Target, DNA repair protein RadC from Roseburia (possibly a single domain): MRIITYSTKINRENNLTELVKEKAYNYKTENKHLDCAEKIASMICDLFELHTAAEEYVYLLSLDTKCRILGIFEVGHGTVNACLLHTRKIMIRNLLCGAGTFIVVHNHPSGEVSVSKENISTTKRLFEAGRLIGIELLDHIIIGRKENGDSYGYAYYSMKEQGLLTTV

Starting minibinder, 77 residues: GDDDEFEDFVELFAEEPDQRDLAKAIALGAKYLRKARKKLKAKILLALFQMKSDDDDDDDEDFISILKKIKAALKNN

Modelled complex:
């Protein structure tokens, strides 16, 4: 499975945002598409080692309507509320990729996967914006870690699996 | 075609920069969004979403309000 990471820059001719290809990965998997939280968590940890990151990172996965990954963006790095998502910038990235759906993934450097009140509030705003624009939020996944012999394995918490992925 | 309609939309902003009134931009964008195919819809939405300065604090409530105004303008014919 080919995975491409992107960033964004301003196009000097029209002052609009454009994609910049950052890196391409050949992710080895028998899955045609990653259609559940565990598969997404496994891929993110295999490619970015997010479960052992010392700082908080937030990734946007832009997907088509068949759960094929169109692109991955680092959309947050650093402190708690400053790293929480700007919904406008998420939707711009989704539009640039031609996404029909999207997933957000972030880690807790502590390794714990507990969800905060801020995580829930941000997820509800993303879900509402997605409903209004027609680009559905499929999940918000928190990555942590657990001991695995002489190394770390990953842990994850899926808001979809826990029934937290709505505006109600 | 679709590119000509989008260029007309963008040219309005270039000719009247002091008239980046969000309400006017949404009304004009809605005219093109009703007729637009998927590719042109994405271009119009991208332009609308980037009207505000990104150097200011992004407020998700303001963005959701913009989305609701776009949706309301699309219903008005």
């Amino acid at each position: 499975m080919r995975i491409i990471t992107y960033s964004t820059k301003i196009n000097r001719e029209n002052n609009l945002t454009e994609l910049v290809k950052e890196k391409a990965y050949n992710y080895k998997t028998e899955n045609k598409h990653l259609d559940c939280a565990e598969k997404i968590a496994s891929m993110i940890c295999d490619l970015f080692e997010l479960h052992t990151a010392a700082e908080e990172y937030v990734y946007l996965l832009s997907l088509d309507t068949k759960c094929r990954i169109l692109g991955i963006f680092e959309v947050g790095h650093g402190t708690v509320n400053a790293c929480l998502l700007h919904t406008r910038k998420i939707m711009i990235r989704n539009l640039l990729c031609g996404a029909g759906t999207f997933i957000v993934v972030h880690n807790h450097p502590s390794g714990e996967v507990s969800v905060s009140k801020e995580n829930i509030s941000t997820t509800k705003r993303l879900f509402e914006a997605g409903r209004l624009i027609g680009i559905e939020l499929l999940d918000h996944i928190i990555i942590g870690r657990k001991e695995n012999g002489d190394s770390y394995g990953y842990a994850y918490y899926s808001m979809k699996e826990q029934g937290l992925l709505t505006t109600v | 075609g679709d590119d000509d309609e989008f260029e007309d939309f963008v040219e309005l902003f270039a000719e009247e920069p002091d008239q980046r009134d969000l309400a006017k931009a949404i009304a004009l964008g809605a005219k093109y969004l009703r007729k637009a195919r998927k590719k042109l819809k994405a271009k119009i939405l991208l332009a609308l979403f980037q009207m505000k300065s990104d150097d200011d604090d992004d407020d998700d409530e303001d963005f959701i309000s913009i989305l609701k105004k776009i949706k309301a303008a699309l219903k008005n014919n």

The site was a largely helical surface of RadC, with hydrophobic Met91, Ile92, Leu95, Leu96, Leu132 and Ile133 alongside polar Thr87, Arg88, Arg125 and Glu128, and a nearby strand carrying Leu16 and Thr17. The binder met it mainly through helices 3 and 4 and the loop between them. All structures and binding outcomes here were predicted, and none was measured. Each mutant was compared with its parent, the best design at that point. Mutated residues always belong to the binder.

In Asp60Arg + Glu61Arg, the original Asp60 had hydrogen-bonded to target Thr87 and formed a salt bridge with Arg125, whereas Glu61 had no stable contact. The pair probably left the binder holding RadC less tightly. No reliable binding mode emerged, and repulsion between the new Arg60 and target Arg125 was a plausible cause.

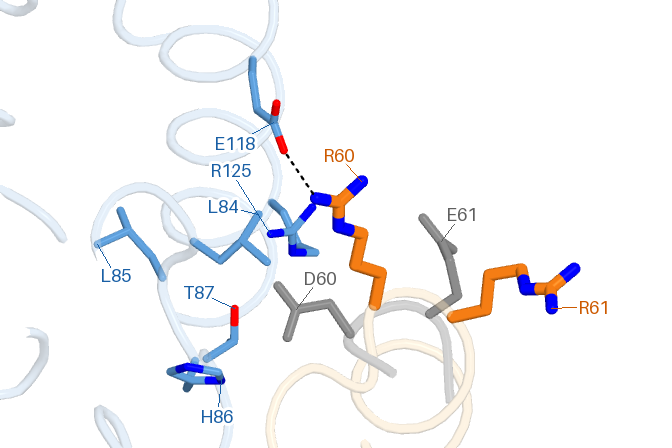
Asp60Arg + Glu61Arg near target Thr87 and Arg125, with old side chains gray, new ones orange and target residues blue. Only one of the repeated predictions is pictured each time, with dashes for its possible hydrogen bonds; a bond that most other predictions lack is treated as absent in the text.

Lys52Tyr + Asp58Tyr + Phe63Glu replaced a lysine that grazed target Arg88, an aspartate paired with Arg88 and Lys89, and a ring packed against Thr87, Arg88 and Met91. With these mutations, predicted binding came out far weaker. The binder could not be placed with confidence, perhaps because salt bridges and hydrophobic packing were removed together.

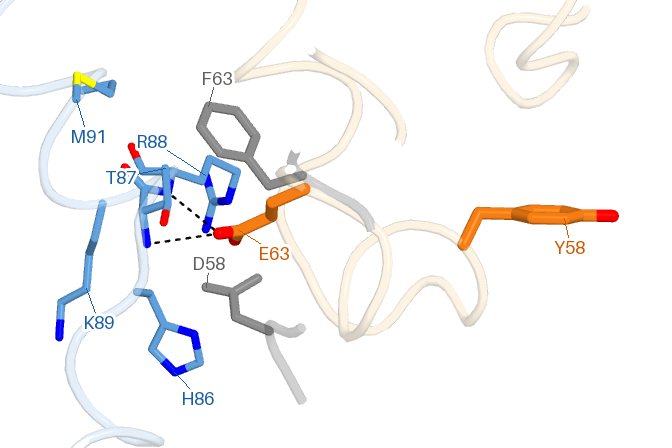
Phe63Glu and Asp58Tyr beside target His86, Thr87, Arg88, Lys89 and Met91.

Ala47Lys + Ile70Leu altered two peripheral residues: Ala47 only brushed target Leu16, and Ile70 had no persistent contact. This mutant was predicted to bind more avidly and became the parent. Neither new side chain added a contact, although packing on target Ile133 passed from binder Leu45 to Leu67. The contacts did not clearly explain the gain.

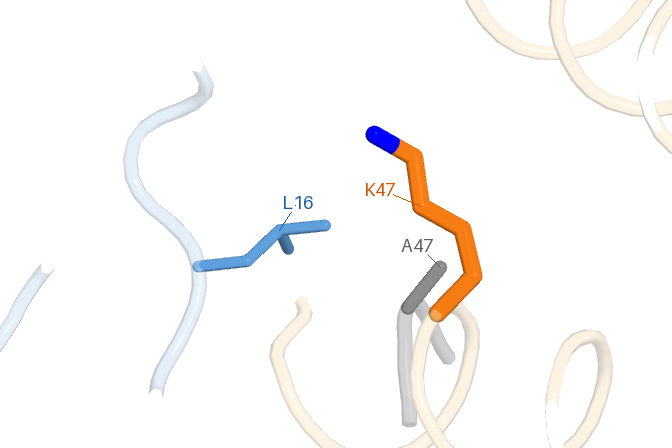
Ala47Lys beside target Leu16.

Leu46Glu + Leu67Met changed leucines that had rested on target Ile92, Leu95 and Leu96, and on Ala129, Leu132 and Ile133, respectively. Against the parent, modelled binding was much weaker, with no dependable placement. Burying a carboxylate among hydrophobic residues was probably costly, though Met67 may have contributed.

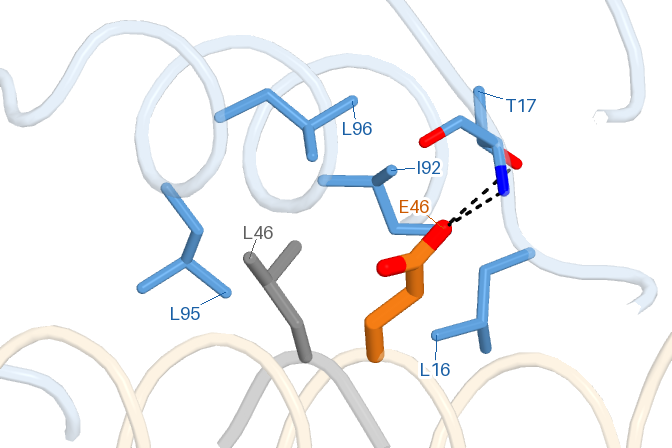
Leu46Glu facing target Ile92, Leu95 and Leu96.

Before Ala42Gln + Lys52Arg + Phe63Gly, Ala42 skimmed target Leu95, Lys52 had no stable partner, and Phe63 lay against Thr87, Arg88 and Met91. The mutations probably left binding far looser. Gln42 packed on Leu95 and hydrogen-bonded to the target's Ala99 backbone, but Arg52 approached the like-charged Arg88, Gly63 made almost no contact, and the binder shifted. Glycine likely both emptied the ring's space and destabilized helix 4.

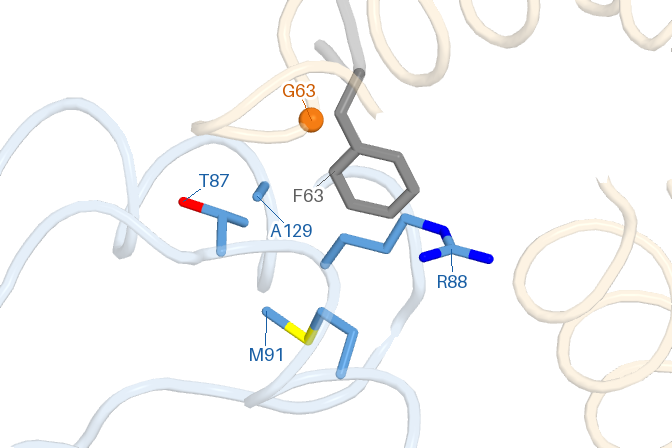
Phe63Gly near target Thr87, Arg88 and Met91.

Of the residues replaced in Arg37Gly + Gln50Asn + Asp56Gly, only Gln50 had engaged the target, packing on Leu16 and Ile92 and hydrogen-bonding to Thr17. Computed binding came out weaker than the parent's. Asn50 kept Leu16 and a Thr17 hydrogen bond but lost Ile92 and the Thr17 backbone. The shorter reach, or added flexibility from two loop glycines, could have been responsible.

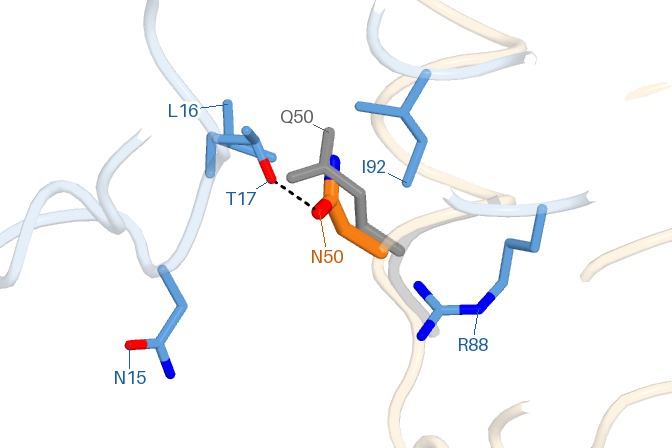
Gln50Asn among target Leu16, Thr17 and Ile92.

Leu46Ile + Ile64Leu + Lys68Arg made conservative changes to residues contacting, in turn, the target's Ile92, Leu95 and Leu96 patch, Arg125 and Glu128, and Glu128 through a salt bridge. The mutant was expected to bind more avidly and was carried forward. Those contacts survived, Leu64 also reached Ala129, and binder Phe6 and Ala42 gained packing on Leu16 and Leu95. Keeping the chemistry while adjusting shape apparently improved the fit, though no single mutation could be credited.

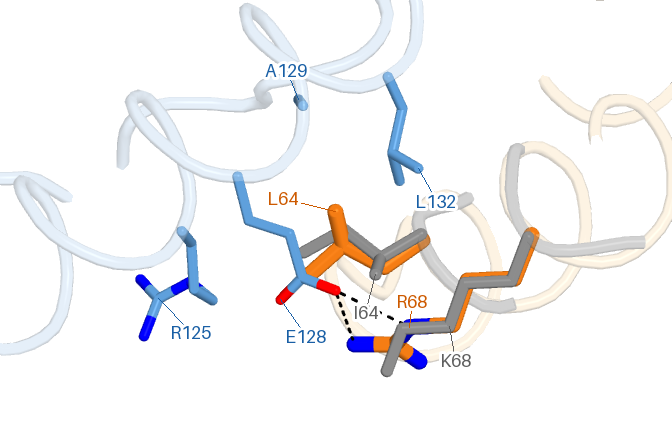
Ile64Leu and Lys68Arg opposite target Arg125, Glu128, Ala129 and Leu132.

Phe6Leu + Leu64Ala shrank the side chains resting on target Leu16 and on Arg125, Glu128 and Ala129. Relative to the parent, predicted binding was weaker. Neither replacement held a stable contact, and binder Asp60 lost its hydrogen bonds to Thr87. The smaller residues presumably could not span the gap.

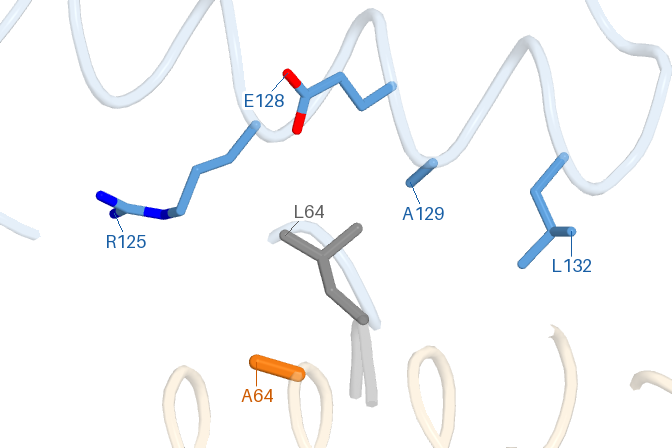
Leu64Ala opposite target Arg125, Glu128 and Ala129.

Phe49Trp + Arg68Tyr exchanged a ring packed on target Ile92, Leu95 and Ile133, and an arginine paired with Glu128. The pair probably made binding much less tight. Yet Trp49 added packing on Arg88 and Met91, and Tyr68 hydrogen-bonded to Glu128 and touched Leu132. Crowding by the larger ring or loss of the salt bridge may have outweighed these additions.

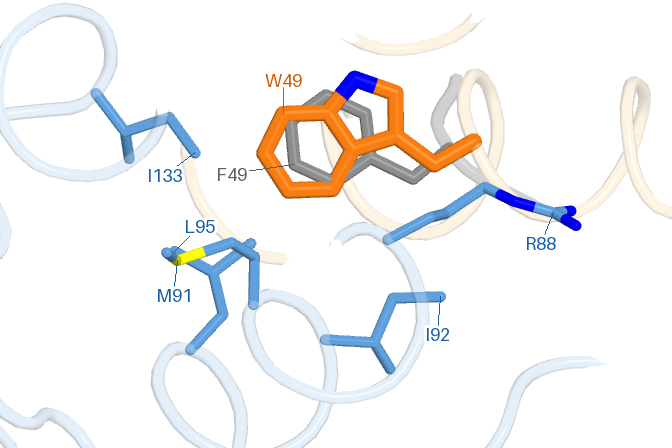
Phe49Trp among target Arg88, Met91, Ile92, Leu95 and Ile133.

Leu45Asn + Leu64Met + Leu67Met replaced one leucine on target Leu95 and two along the stretch from Arg125 to Ile133. Modelled binding came out far weaker, and no trustworthy complex was obtained. Polar asparagine probably suited Leu95 poorly, and flexible methionines may have packed less firmly than leucines.

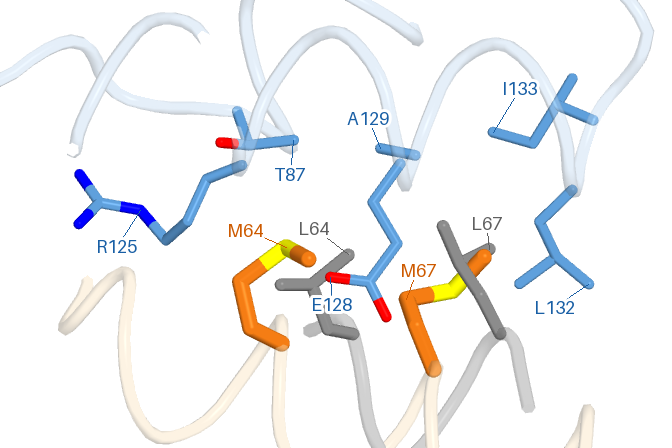
Leu64Met and Leu67Met facing target Arg125, Glu128, Ala129, Leu132 and Ile133.

In Pro17Val + Gln50Asn + Lys75Asp, only the old Gln50 had touched the target, at Asn15, Leu16 and Thr17. This mutant was predicted to bind more avidly and became the parent. Asn50 now hydrogen-bonded to Arg88 instead, and binder Phe49 gained packing on Met91. Because Gln50Asn had also appeared in a weaker mutant, its effect seemed to depend on context. Removing a proline from helix 1 might also have helped the fold.

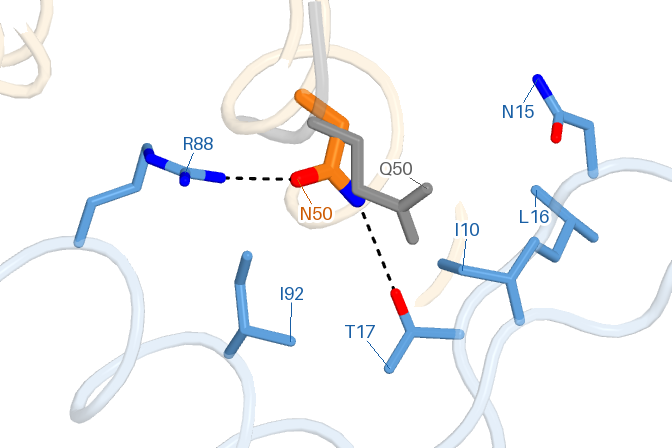
Gln50Asn near target Asn15, Leu16, Thr17 and Arg88.

Glu16Phe + Met51Asp + Asp59Asn involved no residue in steady contact with RadC. Compared with the parent, computed binding was weaker. The replacements made no stable contacts either, but binder Ala42, Ile46 and Asn50 lost their links to Leu95, Ile92 and Arg88, respectively, suggesting an indirect disturbance of helix 3.

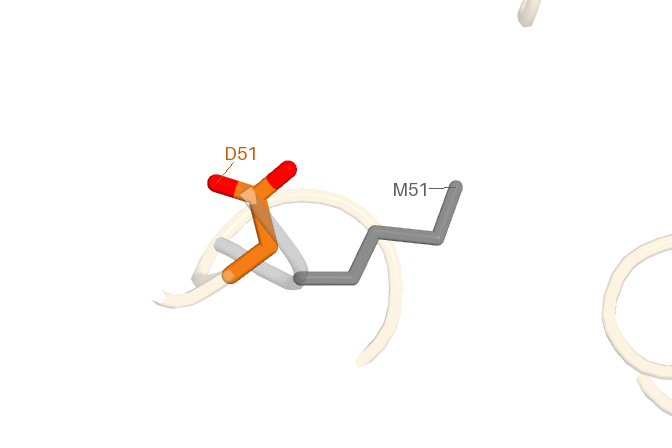
Met51Asp, with no target residue near enough to be drawn.

Lys41Arg + Asp60Glu + Ile66Val changed two residues without lasting contacts and the aspartate that held target Thr87 and Arg125. The mutant probably bound about as tightly as the parent, which was retained. Glu60 reproduced the aspartate's interactions, suggesting that either acid fitted. Arg41 gained a hydrogen bond to the target's Ile133 backbone, while binder Asp58 lost His86 and Arg88, changes that may have offset each other.

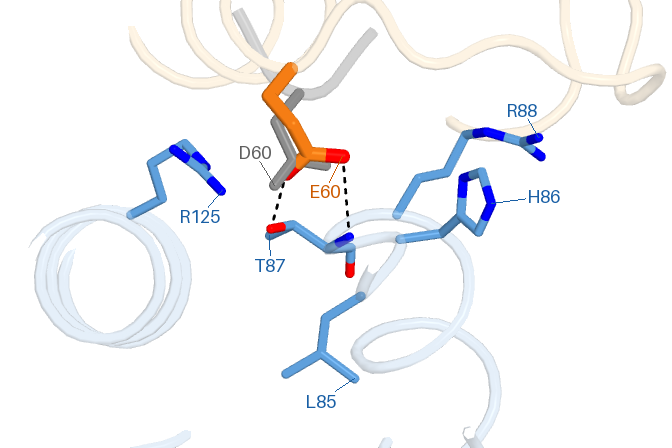
Asp60Glu beside target Thr87 and Arg125.

Asp60Tyr + Leu67Phe + Arg68Met replaced the partners of target Thr87 and Arg125, of Ala129, Leu132 and Ile133, and of Glu128, respectively. Predicted binding came out much weaker. Tyr60 kept the packing but none of the polar bonds, Phe67 touched only Leu132, and Met68 had no steady partner. Losing both salt bridges along with snug packing was the likely explanation.

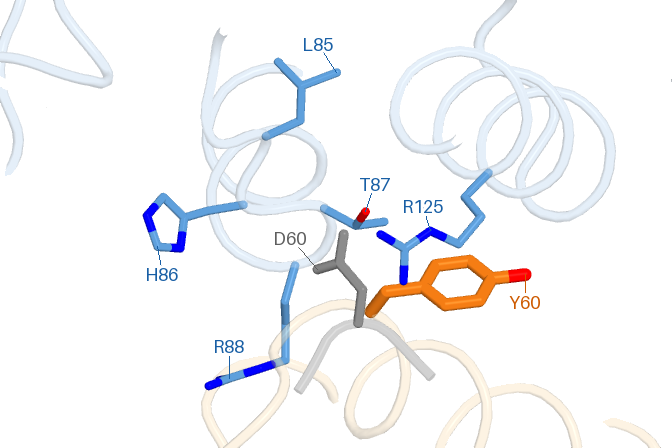
Asp60Tyr beside target Thr87 and Arg125.

Phe49Leu + Leu64Ala trimmed the ring spanning target Arg88, Met91, Ile92, Leu95 and Ile133, and the leucine on Arg125, Glu128 and Ala129. This mutant was expected to bind far less avidly. Leu49 packed only on Ile92, with a backbone hydrogen bond to Arg88, and Ala64 again lost contact. Both helices were probably left underpacked against the target.

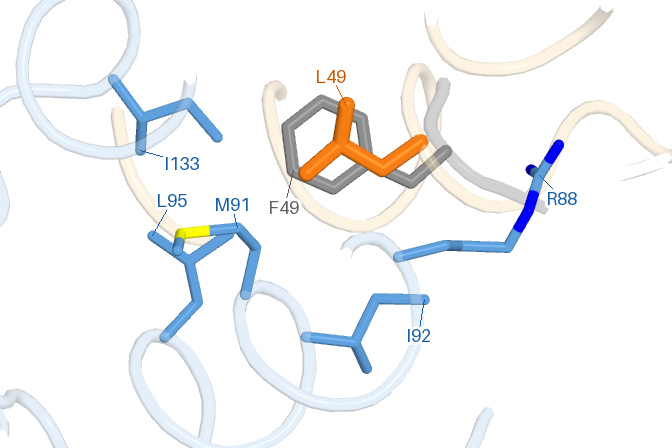
Phe49Leu among target Arg88, Met91, Ile92, Leu95 and Ile133.

The best design carried Pro17Val + Leu46Ile + Ala47Lys + Gln50Asn + Ile64Leu + Lys68Arg + Ile70Leu + Lys75Asp. It had a confidently modelled interface and was predicted to bind far more strongly than the starting binder.

Final sequence: GDDDEFEDFVELFAEEVDQRDLAKAIALGAKYLRKARKKLKAKILIKLFNMKSDDDDDDDEDFLSILRKLKAALDNN

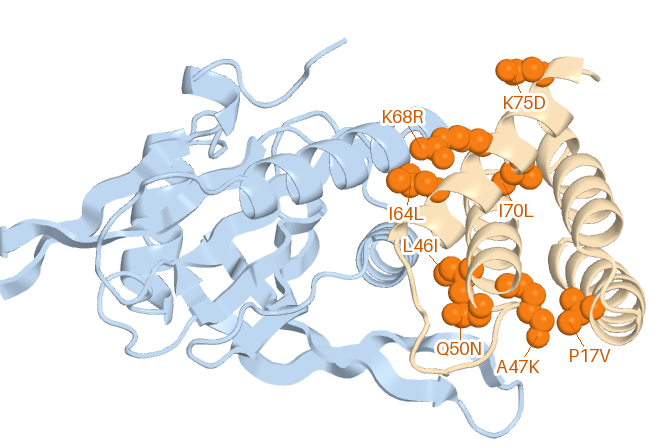
The final complex, with the target pale blue, the binder pale orange and side chains that differ from the start as orange spheres.

Although no mutation was tested alone, the predictions favored a closely fitted hydrophobic center. Binder Leu45, Ile46 and Phe49 covered the patch around target Ile92 and Leu95, Phe63 lay on Met91, and Leu64 and Leu67 followed the helix bearing Ala129 and Leu132. Around this center they favored complementary charges: Asp58 for target Arg88, aspartate or glutamate at 60 for Thr87 and Arg125, and a basic residue at 68 for Glu128. They disfavored mutants that put polar residues in the center, shrank positions 49, 63 or 64, introduced Trp49, replaced Leu67 with methionine or phenylalanine, or removed or reversed the paired charges.